The target was the FAD assembly factor SdhE from Betaproteobacteria.

Target sequence: MHADAPFRDTSVGDPSLEGLDGARALDERQHSRIRWRSRRGLLENDLFIQRFFQRHGEHLTVAHARGIYALMDLADNDLLDLLLERRDVPVTDHQDEARLVLALLRQS

Starting nanobody, numbered sequentially rather than by an antibody scheme: QLQLVESGGGLVQAGGSMRLSCAASRNVEDYELGWHRQAPGKQRELVAKILLKSTDYADSVKGRFTISRDNTKNTVYLQMNSLKVEDTAVYYCAALDFMTVEKYWGQGTQVTVSS

The two are predicted to dock like this:
Amino acid sequence: MHADAPFRDTSVGDPSLEGLDGARALDERQHSRIRWRSRRGLLENDLFIQRFFQRHGEHLTVAHARGIYALMDLADNDLLDLLLERRDVPVTDHQDEARLVLALLRQS
Amino acid sequence: QLQLVESGGGLVQAGGSMRLSCAASRNVEDYELGWHRQAPGKQRELVAKILLKSTDYADSVKGRFTISRDNTKNTVYLQMNSLKVEDTAVYYCAALDFMTVEKYWGQGTQVTVSS
């Protein structure tokens, strides 16, 4: 039973991003993968995420992807608290990237 | 309105070095900053860009050019070493504001590399 994929526990990150300069634009496969992996089960989060990709998707870099994946590692209610400005971004690897992305997500 | 002002261009012999500076009129810490160049009769091309601490370079300049930034001065730099005649171009500073998806350009500075 190898293909039992977790519904929330999709692996954080994209191995193809490892070692890349953060200023590089995402390629087509990286773009498709992050859009797929940013889907959540909570409608409010999904609305923020949908608007974000509609507005900014064509300008995303590897740095943005690292920030997005860092935020997508949060549980749905923790992410919603960040989007609604109830908390600041936690200290993690990629904190600067996550803060950059969070500002863009909050524009809605 | 963001203004970008380049300086540091001029005439230099092949093999030499030159540093370009671009001062922004306000804080650009969260912007993508970059240098582009346009040689006579050619299209403008990306030379280097920097976002946060990460950089990316055109293949033709890797190992010779270095982009850096000083956020306390709202300034981005391009250190150009081992210059070649084919590096001759007008160099433009650029900034992309991800919040508004607006791109800003400086007026450009001429770099001429003589043999």

Nothing was measured in a lab: every structure and every effect described here was a computational prediction.

The first candidate mutated the binder's CDR2, Leu51 to Pro and Ser54 to Arg. Leu51 had rested against target Ala23, Thr61 and Leu100, and Ser54 had hydrogen-bonded to the backbone of target Gly22. Predicted binding was greatly reduced, so the starting nanobody remained the working design. No reliable complex emerged, but proline may have distorted the loop, or arginine crowded it.

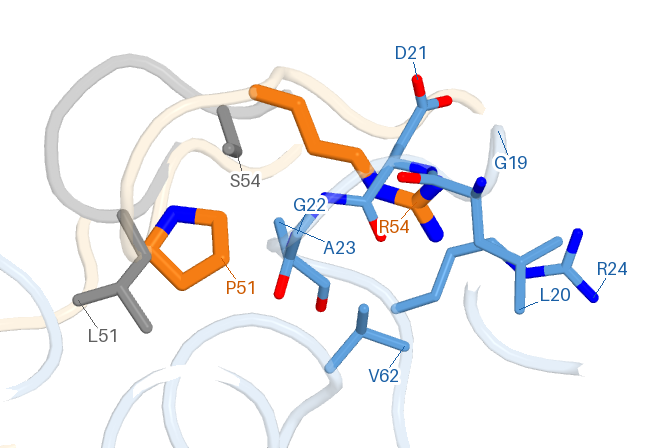
Ser54 to Arg and Leu51 to Pro, overlaid on the earlier pose near target Gly22 and Ala23, with old side chains gray, new ones orange and target residues blue. These views use one predicted model apiece and draw its polar contacts as dashes; the discussion ignores those that don't recur across predictions.

The next candidate combined Asp56 to Tyr, Val101 to Gly and Lys103 to Glu. Asp56 had touched target Ala23 and Arg24, close to the like-charged Asp21; Val101 had touched target His59, and Lys103 had no lasting partner. The set was predicted to diminish binding sharply and was dropped. The binder's placement was uncertain, though glycine could have cost CDR3 both packing and rigidity.

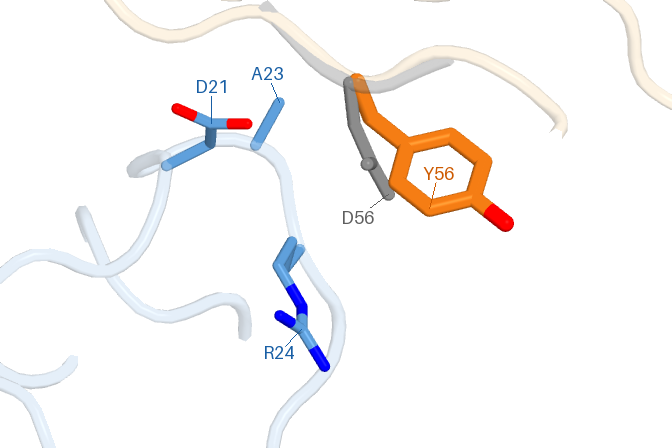
Asp56 to Tyr, overlaid on the earlier pose beside target Asp21, Ala23 and Arg24.

Thr55 to His was paired with Met99 to Leu. Thr55 had only grazed target Asp21 and Ala23, whereas Met99 in CDR3 had lain against target Ala103, Leu104 and Gln107. Predicted binding was much reduced, and neither mutation was kept. Without a trustworthy structure, one guess was that branched leucine fitted this helix less well than flexible methionine.

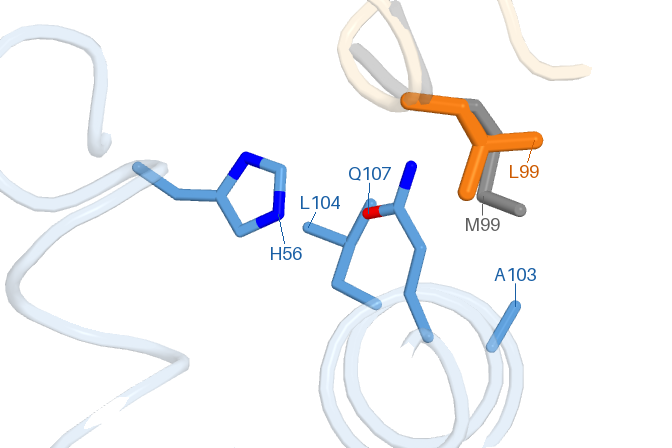
Met99 to Leu, with target Ala103, Leu104 and Gln107.

Another candidate carried Lys49 to Thr and Leu52 to Arg. Lys49 had hydrogen-bonded to the backbone of target Ala23, and Leu52 had leaned on target Asp96 and Glu97. The pair was expected to hurt binding badly and was discarded. No dependable pose formed, despite the acidic neighbors available to arginine; perhaps threonine was too short to replace lysine's bond.

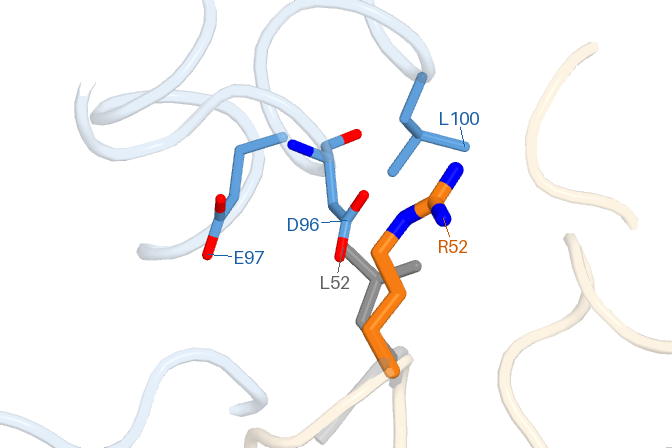
Leu52 to Arg, superimposed on the earlier pose near target Asp96, Glu97 and Leu100.

Asp30 to Met, Lys49 to Met and Asp56 to Val came together. Asp30 in CDR1 had touched target Leu100, while the other two had met the target loop around Ala23. Predicted binding was again greatly reduced, leaving the working design as it was. The complex was poorly defined, but methionine, unlike lysine, could not have donated a side-chain hydrogen bond to that loop.

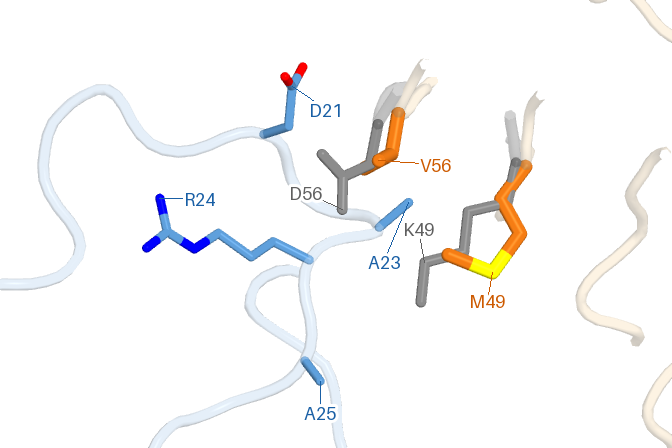
Asp56 to Val and Lys49 to Met, with target Asp21, Ala23 and Arg24.

Asp56 to Tyr was then tried with Met99 to Tyr. The aspartate had sat near target Asp21, and the methionine had touched target Ala103 and Leu104 while its backbone bonded to Gln107. This candidate was predicted to diminish binding severely and was set aside. It gave no credible pose, though a second loss involving Met99 hinted that this site was selective about shape.

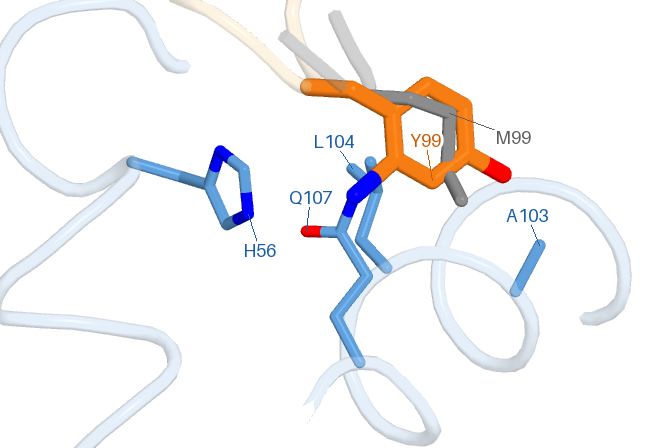
Met99 to Tyr, with target His56, Ala103, Leu104 and Gln107.

Ser54 to Asn was combined with Phe98 to Tyr. Ser54 had contacted only target Gly22, and Phe98 had nestled among target His59, His64 and Leu104. Predicted binding was improved, and this became the working design. Asn54 touched target Gly22, Ala23 and Ala63 and hydrogen-bonded to Glu97, while binder Thr55 gained a backbone-to-backbone bond with target Ala23. Tyr98 kept the ring's contacts and added a bond to the backbone of target His59. Both mutations plausibly helped by adding polar bonds with little extra bulk, although their shares could not be separated.

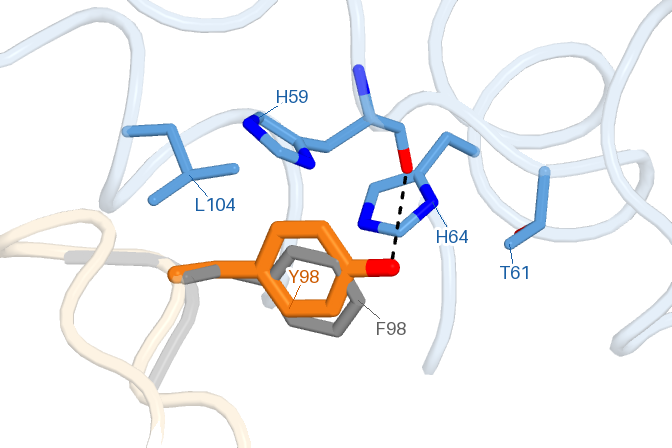
Phe98 to Tyr, with target His59, His64 and Leu104.

On that background came Asn54 to Ser, Asp56 to Tyr and Leu96 to Tyr. Asn54 had bonded to target Glu97, Asp56 had faced target Asp21, and Leu96 had touched target His59. The combination was expected to hurt binding and was not kept. Tyr56 lay against target Asp21, Ala23 and Arg24, and Tyr96 against His59, but Ser54 reached only Gly22. Losing the Glu97 bond and binder Thr55's backbone bond may have outweighed any benefit.

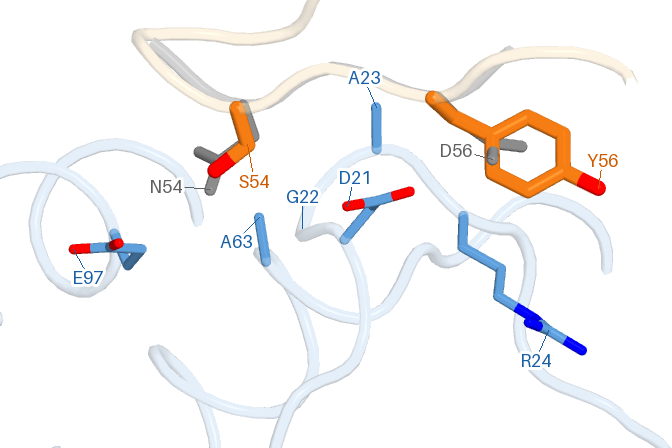
Asn54 to Ser and Asp56 to Tyr, with target Asp21, Gly22, Arg24 and Glu97.

The following candidate took Asp56 to Tyr and Leu96 to Tyr with Val101 to Gln. Asp56 had been near target Asp21, and both Leu96 and Val101 had touched target His59. It was predicted to boost binding and became the working design. The tyrosines made the same contacts as in the previous candidate, while Gln101 met target Arg55 and His56 and bonded to the Arg55 backbone. Relief of charge repulsion at binder position 56 probably contributed, but the contrast between these two candidates pointed to keeping Asn54, gaining Gln101, or both.

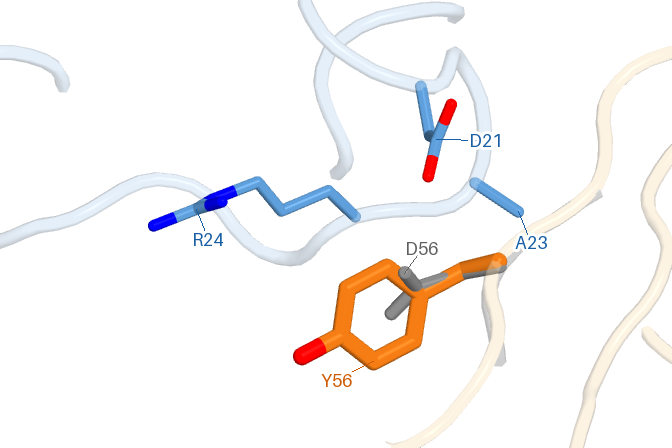
Asp56 to Tyr, with target Asp21, Ala23 and Arg24.

Next were Leu51 to Asn and Asn54 to Tyr. Leu51 had touched target Leu100, and Asn54 had spanned target Gly22, Ala23, Ala63 and Glu97. Predicted binding was sharply reduced, and both were dropped. The binder could not be placed reliably; a hydrophobic contact may have been lost, or the ring may have been too large for position 54.

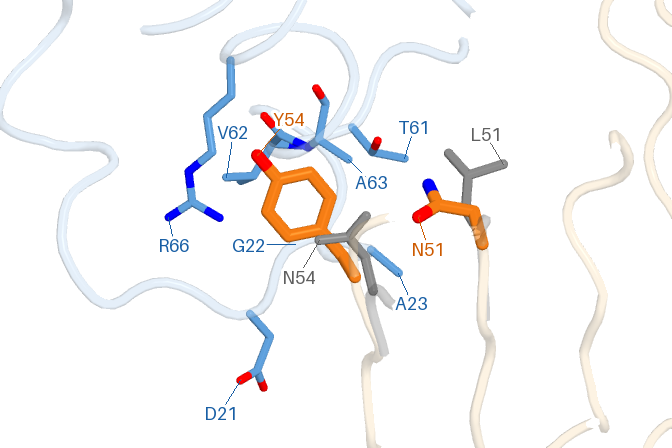
Asn54 to Tyr and Leu51 to Asn, overlaid on the earlier pose near target Gly22, Thr61 and Ala63.

Thr55 to Ser accompanied Tyr96 to His. Thr55 had bonded through its backbone to target Ala23, and Tyr96 had rested on target His59. The pair was expected to hurt binding greatly and was rejected. With no reliable complex, the contacts did not explain so large an effect from such modest substitutions.

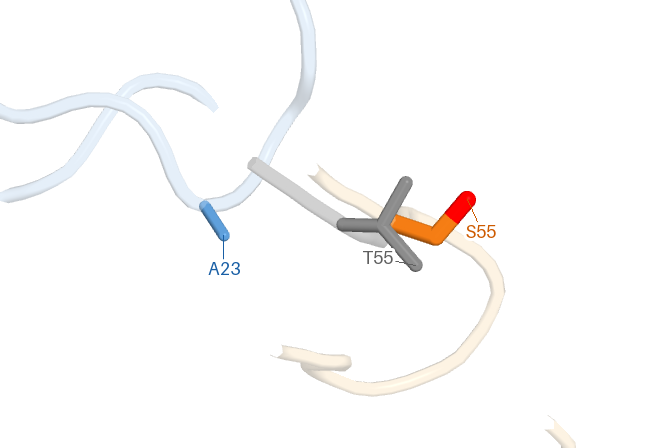
Thr55 to Ser, with target Ala23.

Another candidate joined Asp30 to Asn, Asn54 to Ser and Gln101 to Gly. Asp30 had touched target Leu100, while Asn54 and Gln101 had bonded to target Glu97 and Arg55, respectively. Predicted binding was much reduced, and the working design stood. No convincing pose remained, possibly because the shorter residues at 54 and 101 loosened both CDR2 and CDR3.

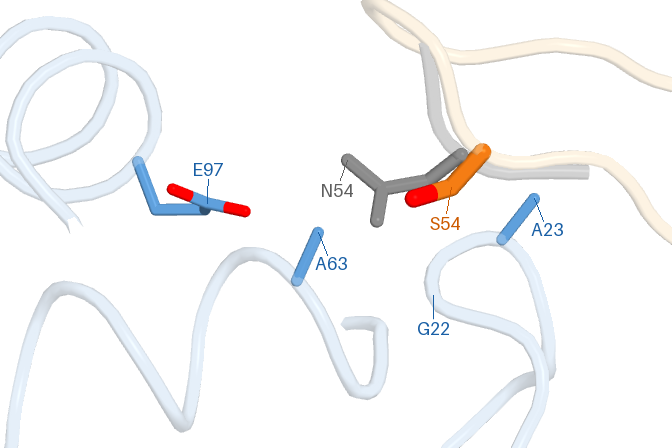
Asn54 to Ser, with target Gly22, Ala23, Ala63 and Glu97.

Asn54 to Leu, Thr55 to Trp and Gln101 to Glu followed. The old residues had hydrogen-bonded to target Glu97, Ala23 and Arg55, in that order. These mutations were predicted to diminish binding steeply and were abandoned. The arrangement was uncertain, but neither leucine nor charged glutamate could donate a hydrogen bond as the amides could, which may have mattered.

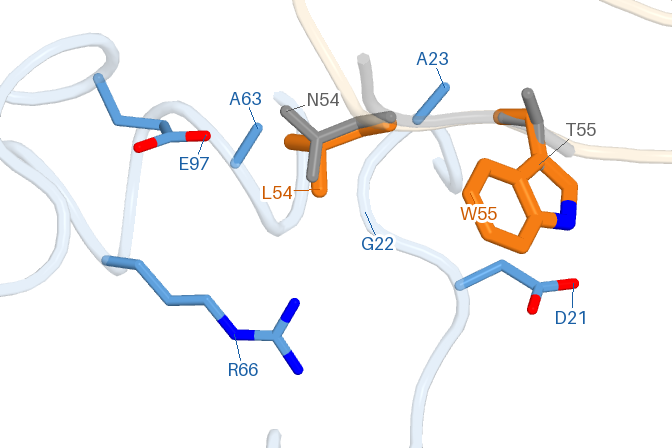
Asn54 to Leu and Thr55 to Trp, superimposed on the earlier pose near target Ala23, Ala63 and Glu97.

One candidate mutated Leu51 to Asn, Leu52 to Arg and Thr55 to Asn. Both leucines had touched target Leu100, Leu52 had also met Asp96 and Glu97, and Thr55 had bonded to target Ala23. Predicted binding was greatly reduced, so none was retained. There was no dependable structure, but stripping two hydrophobic partners from target Leu100 was a plausible cause.

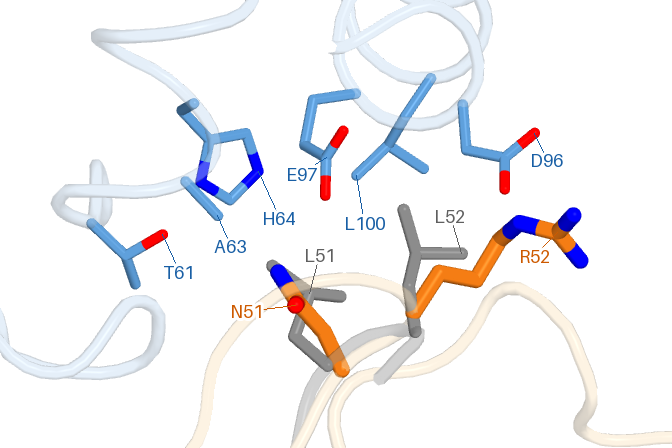
Leu52 to Arg and Leu51 to Asn, overlaid on the earlier pose near target Asp96, Glu97 and Leu100.

In CDR1, Asp30 to Asn was paired with Glu32 to Leu. Asp30 had lain against target Leu100, and Glu32 had just brushed target Thr61. The pair was expected to help binding and entered the working design. Asn30 kept the Leu100 contact, and Leu32 had no persistent partner. Elsewhere, binder Tyr96 gained a hydrogen bond to target His59, and binder Lys62 lost a salt bridge to target Asp21. Direct contacts explained little, though shedding two negative charges may have suited a site bearing Asp96 and Glu97.

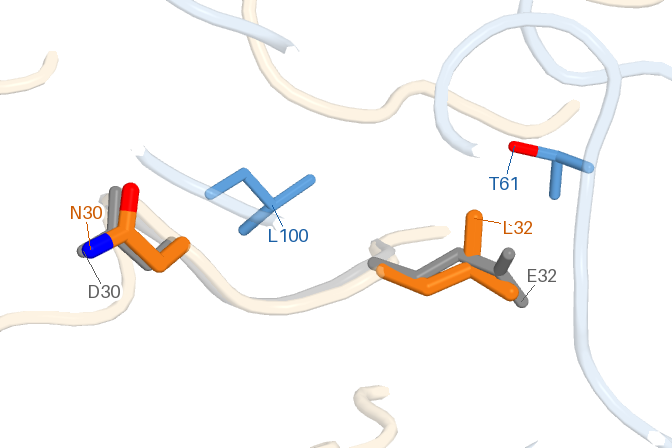
Asp30 to Asn and Glu32 to Leu, with target Thr61 and Leu100.

Asn54 to Lys was then tried with Thr55 to Trp. Asn54 had touched target Gly22 and Ala63 and bonded to Glu97, beside Thr55's backbone bond to target Ala23. Predicted binding was severely reduced, and the pair was discarded. Lysine could in principle have paired with Glu97, but no reliable pose emerged, suggesting too little room for these larger side chains.

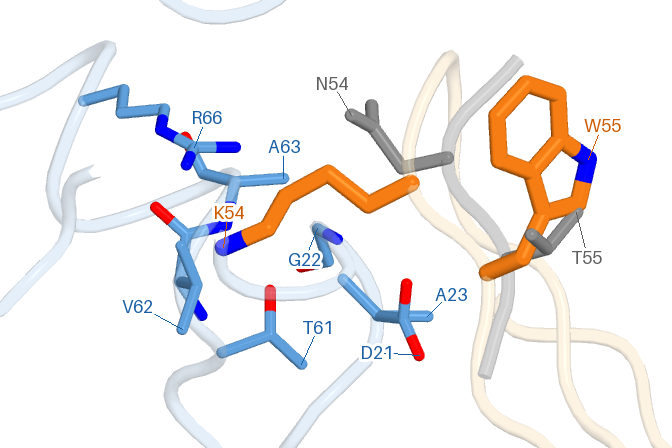
Asn54 to Lys and Thr55 to Trp, superimposed on the earlier pose near target Gly22, Ala23 and Ala63.

Leu52 to Tyr came with Tyr96 to Phe. Leu52 had contacted target Asp96, Glu97 and Leu100, and Tyr96 had both touched and hydrogen-bonded to target His59. This candidate was predicted to diminish binding greatly and was not adopted. Its placement was unclear; either the added bulk at 52 or the missing hydroxyl at 96 could have been responsible.

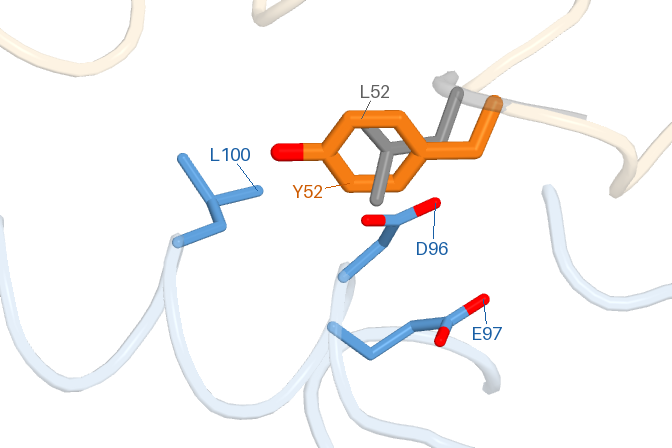
Leu52 to Tyr, with target Asp96, Glu97 and Leu100.

A further candidate combined Asn54 to Ser, Thr100 to Glu and Lys103 to Glu. Only Asn54 had made steady contacts, with target Gly22, Ala63 and Glu97. Predicted binding was reduced, and the working design stayed. Neither glutamate engaged the target, Ser54 touched only Gly22, and binder Thr55 lost its backbone bond, although binder Gln101 regained contact with target Arg55 and His56. The CDR2 losses echoed an earlier serine reversion and were a likely cause, though added negative charge could also have contributed.

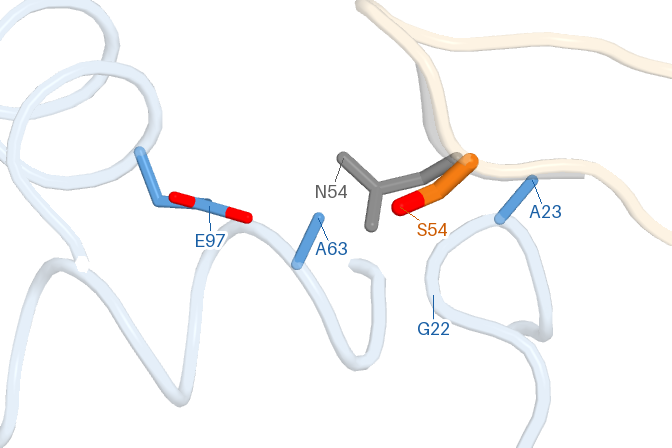
Asn54 to Ser, with target Gly22, Ala63 and Glu97.

The best design overall carried Asp30 to Asn, Glu32 to Leu, Ser54 to Asn, Asp56 to Tyr, Leu96 to Tyr, Phe98 to Tyr and Val101 to Gln. Its predicted binding was greatly improved over the start, and its interface was modelled with confidence.

Final sequence: QLQLVESGGGLVQAGGSMRLSCAASRNVENYLLGWHRQAPGKQRELVAKILLKNTYYADSVKGRFTISRDNTKNTVYLQMNSLKVEDTAVYYCAAYDYMTQEKYWGQGTQVTVSS

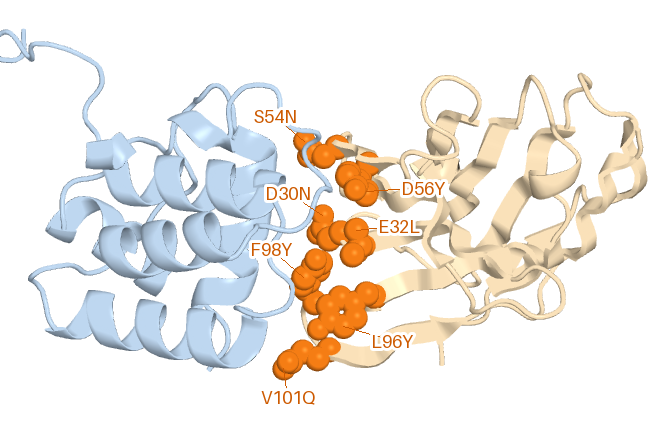
The whole final complex, with the target pale blue, the binder pale orange and side chains that differ from the start as orange spheres.

The predictions favored a binder whose CDR2 linked the target's Asp21 to Arg24 loop with the neighboring helices. That meant a compact hydrogen-bonding Asn54 reaching target Glu97, Lys49 and the Thr55 backbone holding target Ala23, and a neutral Tyr56 beside target Asp21. Hydrophobic Leu51 and Leu52, together with Asn30, covered target Leu100.

In CDR3, they favored tyrosines at 96 and 98, each offering target His59 a ring and a hydrogen bond, and flexible Met99 against target Leu104 and Gln107. Binder Leu32 and Gln101 were retained but had no steady contacts in the final complex.

The predictions disfavored candidates that put bulky residues at binder positions 54 or 55, returned 54 to serine, introduced proline or glycine into the contact loops, added acidic residues to CDR3, or replaced Lys49, Leu51, Leu52 or Met99. Because every candidate carried several mutations, each single-position preference remained an inference.